The target is an acyl-CoA thioesterase from Actinomycetes.

Target sequence: MEGARRMMADDAASAALGIELTELAEGAADCRMTVTPAMINGHGLCHGGYVFLLADTAFACACNSHGPVTVAAGAEIVFVSPAREGEVLTASARERTRFGRSGVYDITVRGEDERVVAEFRGRSRTLREGP

Starting binder: GRNPYAGVTIRIEFDIPEDDDEPPRIVYVRASSDSPDALDLARLIVALAARKRGIPPPDDEEFLRAWRRR

The two are predicted to dock like this:
């Protein structure tokens, strides 16, 4: 789990958005973000790009929780309901399976009252260790 | 108001070089809708995903090549 915490400490993009790691275990991570005025799109709602980035950060923490450096091979997100300015969003990442150097993770982003904002599935790939 | 993104799905694929010292690249992006709103969403997602990984976001031509790989 040190790898995931180090990754978060060095993640300036997540820090700039106020993304915080709130729970970390092997194969699991929870992150939190407050929707700021700067995140609002032309429809008056939190831009889906920031929702994606929150989920992507939780995914990265969960797949890096085992120690070896692990990166995204692909991701898919579906947007379910909108998020609004001032709302606190939580992303809960959970490992579904690992096989070889690959892993599958499901991430749910929720707003207040546990309303589902988005569902995200990430596929991970563990990199080879150097000498 | 109404949510123009409800039900929209965005898929991204990364190329992971055989040499693990090289950073991943975004090589595919697709949305379940061709609407301007879905396109704008995909563009921001790709840009943010690239910046988070320390790689340059694709320019318009690079993005459109990845987008049109459906």
């Amino acid at each position: 789990m040190e790898g995931a915490r180090r990754m978060m400490a060095d993640d300036a993009a997540s820090a700039a958005l106020g993304i915080e790691l709130t729970e970390l275990a092997e194969g699991a991570a929870d992150c939190r973000m407050t929707v700021t005025p700067a995140m609002i799109n032309g429809h008056g709602l939190c831009h889906g790009g920031y929702v994606f980035l929150l989920a992507d950060t939780a995914f990265a923490c969960a797949c890096n929780s085992h120690g070896p450096v692990t990166v995204a091979a692909g991701a898919e997100i579906v947007f379910v309901s909108p998020a609004r300015e001032g709302e606190v969003l939580t992303a809960s990442a959970r490992e579904r399976t690992r096989f070889g150097r690959s892993g599958v993770y499901d991430i749910t982003v929720r707003g207040e009252d546990e309303r589902v904002v988005a569902e995200f599935r990430g596929r991970s790939r563990t990199l080879r260790e150097g000498p | 108001g109404r949510n123009p993104y409800a039900g929209v799905t965005i898929r991204i694929e990364f190329d992971i070089p055989e040499d693990d010292d090289e950073p991943p690249r975004i090589v595919y992006v697709r949305a379940s809708s061709d609407s301007p709103d879905a396109l704008d969403l995909a563009r921001l997602i790709v840009a943010l995903a690239a910046r988070k990984r320390g790689i340059p976001p694709p320019d318009d031509e690079e993005f459109l090549r990845a987008w049109r790989r459906r």

All structures and changes in binding described here are computational predictions, not laboratory measurements.

## Variant 1: I10→Y

I10, in the binder's first strand, touches the target's I77 and shares a backbone hydrogen bond with it. Replacing it with tyrosine is predicted to be neutral, so the starting design remains the running best. Y10 keeps both interactions and also reaches the target's F79. Backbone pairing is available to either residue, which may explain why the larger side chain matters so little.

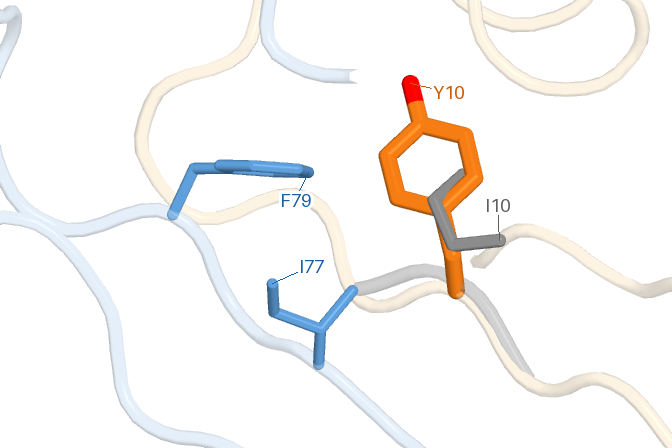
I10→Y beside the target's I77 and F79, with the old side chain in gray, the new one in orange and target residues in blue. These views use one predicted model apiece and draw its polar contacts as dashes; only those that persist from model to model count as bonds in the text.

## Variant 2: F14→H + L41→S + K52→E

The binder's strand residue F14 lies over the target's A72, A73 and G74. In the binder's first helix, L41 meets the target's G48 and F79, while K52 touches L53 and T57 and forms a salt bridge with D56.

The modelled interface deteriorates sharply, and the changes are dropped. H14 still hydrogen-bonds to the target's A73 but leaves G74, S41 only grazes the surface, and E52 puts a negative charge near the target's acidic D11 and D56. Charge repulsion and lost hydrophobic contact are both plausible causes, though their shares cannot be separated.

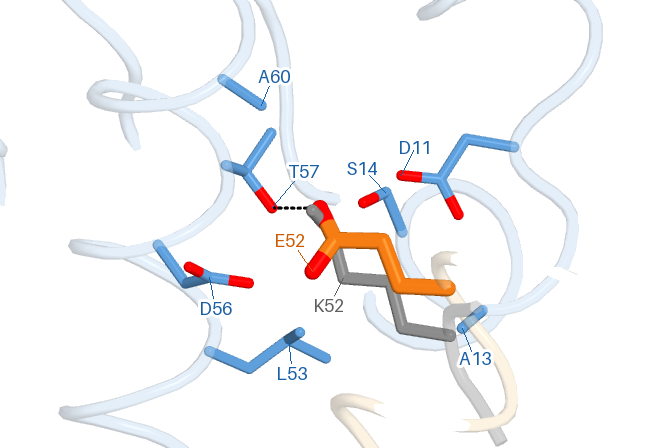
K52→E, with target residues including D11, L53, D56 and T57.

## Variant 3: L41→N + L44→F + R53→H

These changes all fall in the binder's first helix, where L41 contacts the target's G48 and F79, L44 rests against H47 and G49, and R53 forms a salt bridge with D56.

This variant is predicted to bind worse and is set aside. N41 trades its nonpolar contacts for a hydrogen bond to the target's H47, F44 additionally reaches Y50, and H53 leaves D56 for V71 and A72. The binder's I12 also loses touch with the target's F52. The new interactions probably fail to repay the lost packing and salt bridge, but no single change can be blamed.

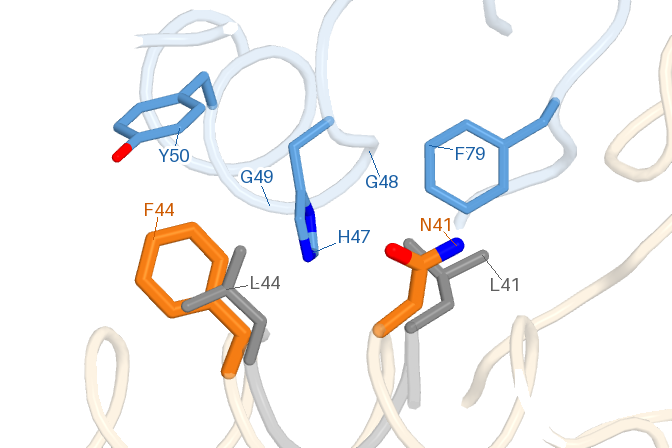
L41→N and L44→F near the target's H47, G48, G49, Y50 and F79.

## Variant 4: V8→I

V8 belongs to the binder's first strand and contacts the target through backbone hydrogen bonding with F79. With isoleucine here, the modelled interface improves, making this the running best. I8 shows the same pairing and nothing more, but the binder's Y5 now lies against the target's H47 and G48. The extra methylene may help indirectly by settling the neighbouring loop.

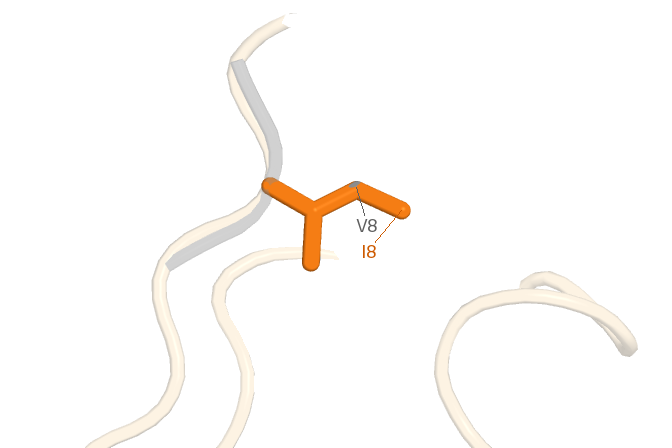
V8→I, with no target residue close enough to be drawn.

## Variant 5: I16→V + L44→Y + K52→R

The binder's loop residue I16 touches the target's V71, A73 and R125, and L44 now contacts H47, G49 and Y50. The binder's K52 lies against the target's D11, L53 and T57 while pairing with D56.

The predicted effect is negligible, and the running best stands. V16 loses the target's R125, Y44 adds a hydrogen bond to Y50, and R52 forms salt bridges with D11 and D56. Keeping a positive charge beside these acids seems to suit the site, although gains and losses could be cancelling.

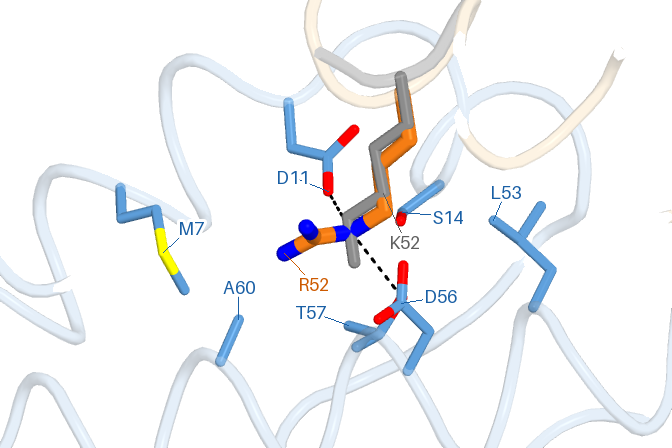
K52→R, with target residues including D11, L53, D56 and T57.

## Variant 6: R2→A

R2, near the binder's N-terminus, only brushes the target's L45. Predicted binding is essentially unchanged with alanine, which is not adopted. A2 makes the same faint contact, suggesting that the long arginine contributes little.

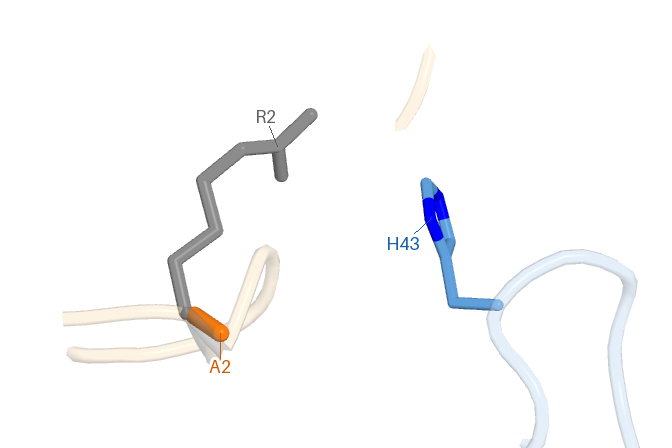
R2→A, shown with the target's H43.

## Variant 7: E13→D

The binder's strand residue E13 forms a salt bridge with the target's R123. Shortening it to aspartate is predicted to be neutral, and glutamate stays. D13 still makes the bridge, so either acid appears able to reach this arginine.

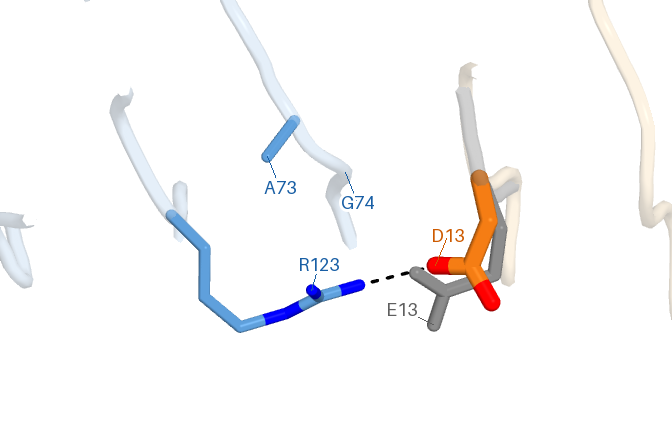
E13→D near the target's A73, G74 and R123.

## Variant 8: I12→F

From the binder's strand, I12 touches the target's F52 and A75 and pairs with the A75 backbone. The modelled interface neither improves nor deteriorates appreciably, so the change is left behind. F12 keeps those interactions and adds the target's G74, but the binder's F14 loses its packing against A72 and A73. The larger ring may gain surface at its neighbour's expense.

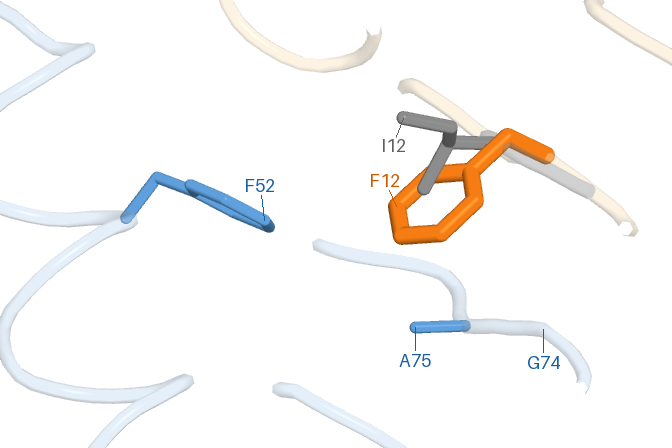
I12→F beside the target's F52, G74 and A75.

## Variant 9: Y5→Q

Y5, in the binder's N-terminal loop, hydrogen-bonds to the target's N41 and lies against H47, G48 and F79. The glutamine variant is predicted to bind better and becomes the running best, keeping I8.

Q5 hydrogen-bonds to the backbone of the target's C46 and G48, while the binder's D37 loses its bond to H43. A slender, flexible amide may satisfy the backbone groups here better than a bulky ring can.

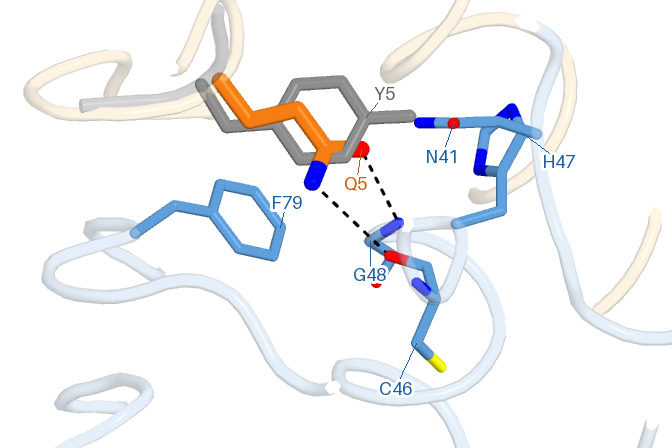
Y5→Q among the target's N41, C46, H47, G48 and F79.

## Variant 10: N3→D + A6→R + D20→P

These are all binder loop positions. N3 contacts the target's P82, A6 lightly skims F79 and V80, and D20 has no lasting contact with the target.

The predicted effect is positive, and all three changes join the running best. D3 touches the target's L45 as well as P82, R6 hydrogen-bonds to the V80 backbone, and P20 stays clear. The N-terminal loop may be better anchored, and proline could stiffen its own loop, but none of the changes is tested alone.

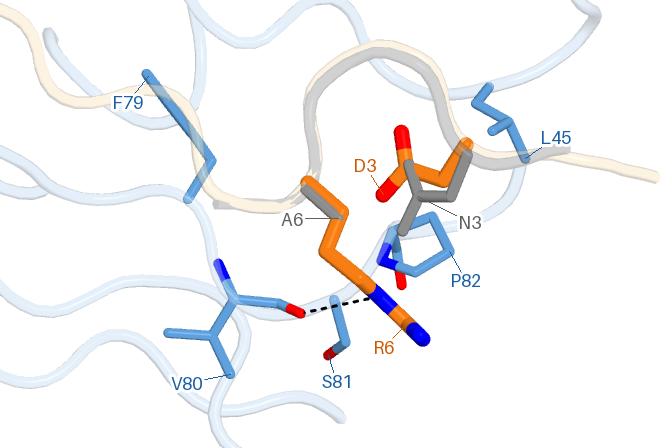
N3→D and A6→R near the target's L45, F79, V80, S81 and P82.

## Variant 11: I10→V + I16→V + D19→T

The binder's I10 pairs with the backbone of the target's I77, and I16 touches V71, A73 and R125. D19, in the same binder loop as I16, makes no steady contact.

Together the changes are predicted to be neutral, and none is kept. The valines preserve the old contacts, and T19 grazes the target's L127 and R128. The binder's E18 gains backbone pairing with the target's R128, and P20 meets L127, but these peripheral additions apparently count for little.

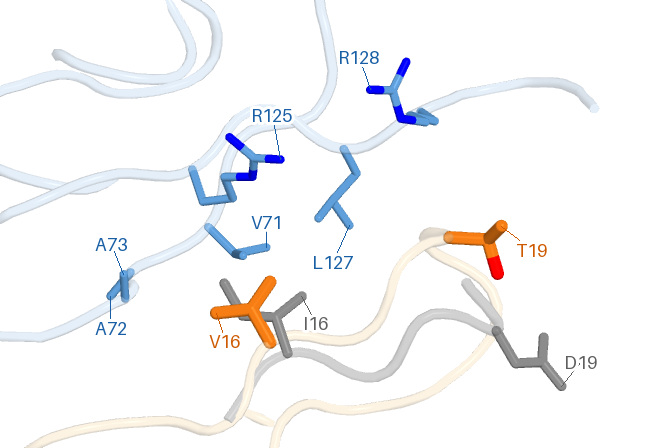
I16→V and D19→T, with target residues including V71, A73, R125, L127 and R128.

## Variant 12: D19→T

Here the binder's D19, which has no stable target partner, changes alone. Predicted binding stays about the same, as does the running best. T19 also finds no partner, so the loop contacts in the previous variant do not seem to follow from threonine alone.

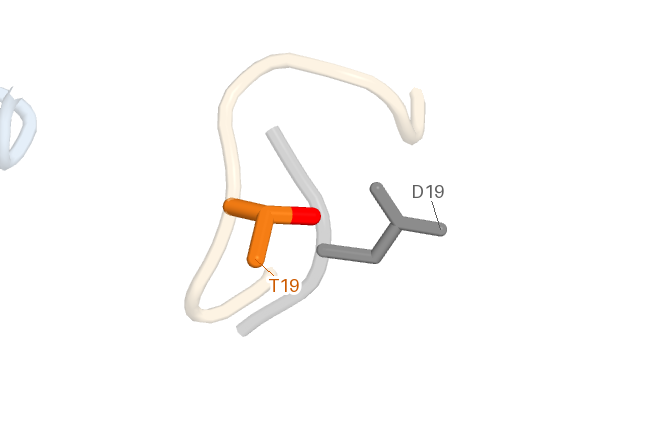
D19→T, with no target residue near enough to show.

## Variant 13: D37→H + L48→Q + A49→M

Along the binder's first helix, D37 sits at the fringe of the target's H43, L48 lies against G49, Y50 and L53, and A49 just reaches F52.

The combination is predicted to be strongly deleterious and is discarded. H37 remains marginal, Q48 loses the target's G49, and M49 presses against F52. Meanwhile the binder's I12 loses its packing with the target's F52 and A75, and L44 loses Y50. A polar glutamine may suit this hydrophobic patch poorly, and methionine may crowd out I12, though neither effect is isolated.

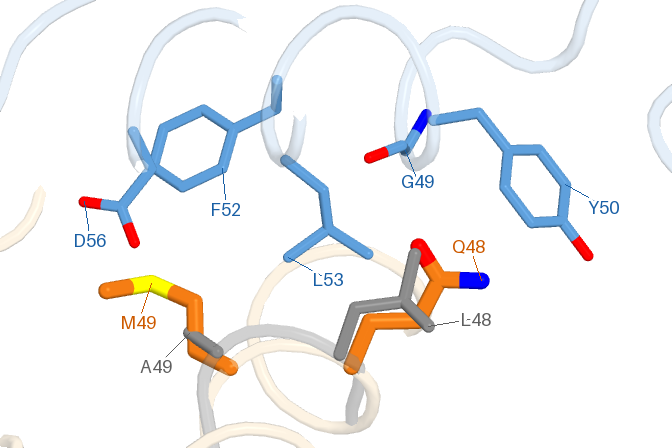
L48→Q and A49→M by the target's G49, Y50, F52, L53 and D56.

## Variant 14: I10→V

The binder's I10, paired with the backbone of the target's I77, is now shortened on its own. The modelled interface is about as good as before, and isoleucine stays. V10 keeps the pairing, as tyrosine did, suggesting that the backbone matters more here than side-chain size.

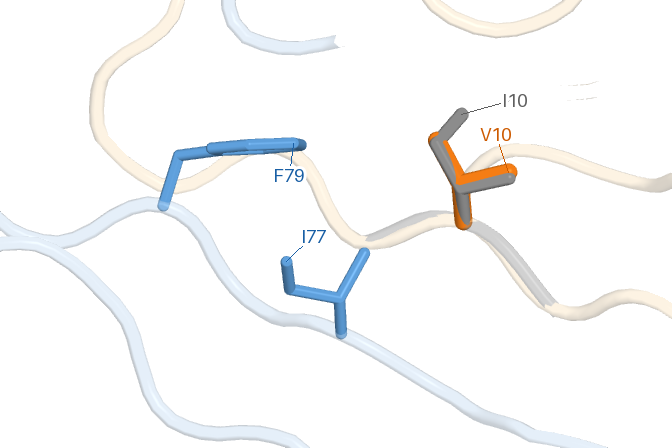
I10→V next to the target's I77 and F79.

## Variant 15: I16→V

The binder's I16 rests on the target's V71, A73 and R125. On its own, valine is predicted to be neutral and is not carried forward. V16 retains only the V71 contact, so the others appear dispensable.

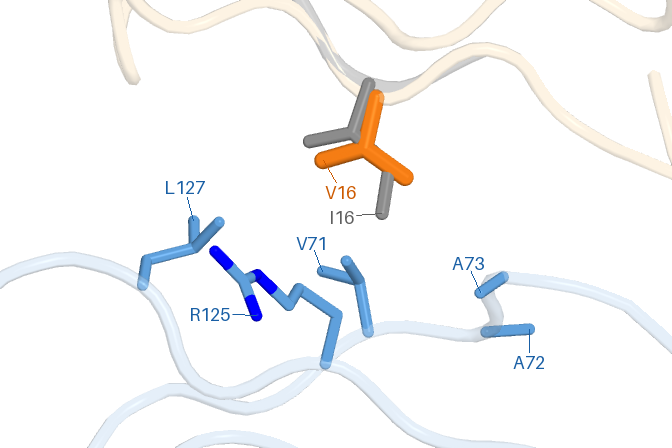
I16→V, with target residues including V71, A73 and R125.

## Variant 16: R11→S

The binder's strand residue R11 formed a salt bridge with the target's E76 in the starting design, but in the running best it sits near the like-charged R123. Serine makes little predicted difference, so arginine remains. S11 lightly touches the target's A75 and E76. Any relief from repulsion may be offset by losing a possible partner for E76.

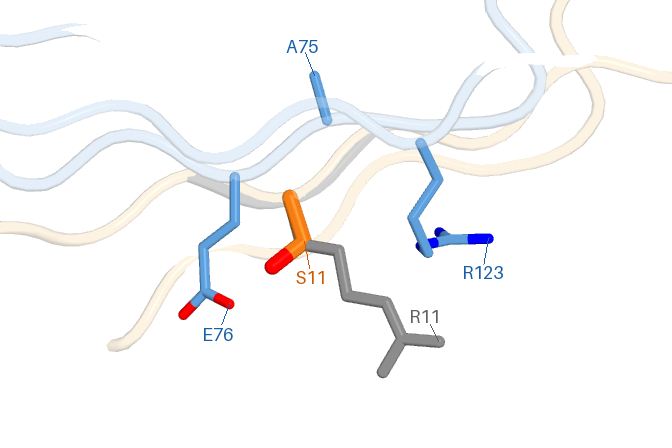
R11→S near the target's A75, E76 and R123.

## Variant 17: P57→A

P57 lies in a binder loop with no persistent target contact. The predicted effect of alanine is negligible, and the running best is unchanged. A57 likewise stays off the target, which probably explains the indifference.

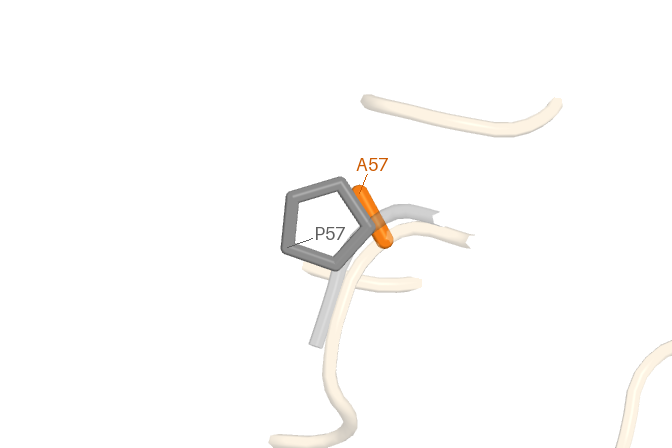
P57→A, with no target residue within drawing range.

## The final design

The best design overall is variant 10, carrying N3→D + Y5→Q + A6→R + V8→I + D20→P. It is predicted to bind far better than the starting design, and its interface is modelled with confidence.

Final binder: GRDPQRGITIRIEFDIPEDPDEPPRIVYVRASSDSPDALDLARLIVALAARKRGIPPPDDEEFLRAWRRR

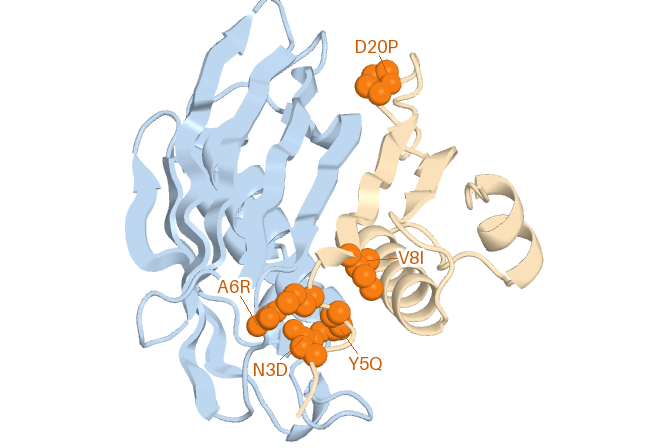
The final complex, with the target in pale blue, the binder in pale orange and side chains that differ from the start as orange spheres.

The predictions favor a binder strand whose residues 7, 8, 10, 12 and 14 pair with the backbone of the target's F79, I77, A75 and A73. Isoleucine is preferred to valine at binder position 8, while positions 10, 12 and 16 accept hydrophobic side chains of different sizes. Either acid at 13 can meet the target's R123. In the preceding loop, glutamine at 5 is favored for reaching the target's C46 and G48 backbone, and D3 and R6 belong to a beneficial combination.

On the binder's helix, the predictions favor hydrophobic residues at 41, 44, 45 and 48 over the target's H47–L53 stretch and F79, with positive charges at 52 and 53 facing D56. They argue against polar residues at 14, 41 or 48, a bulky one at 49, an acid at 52 and the loss of arginine at 53, though each of these warnings comes from changes made in combination.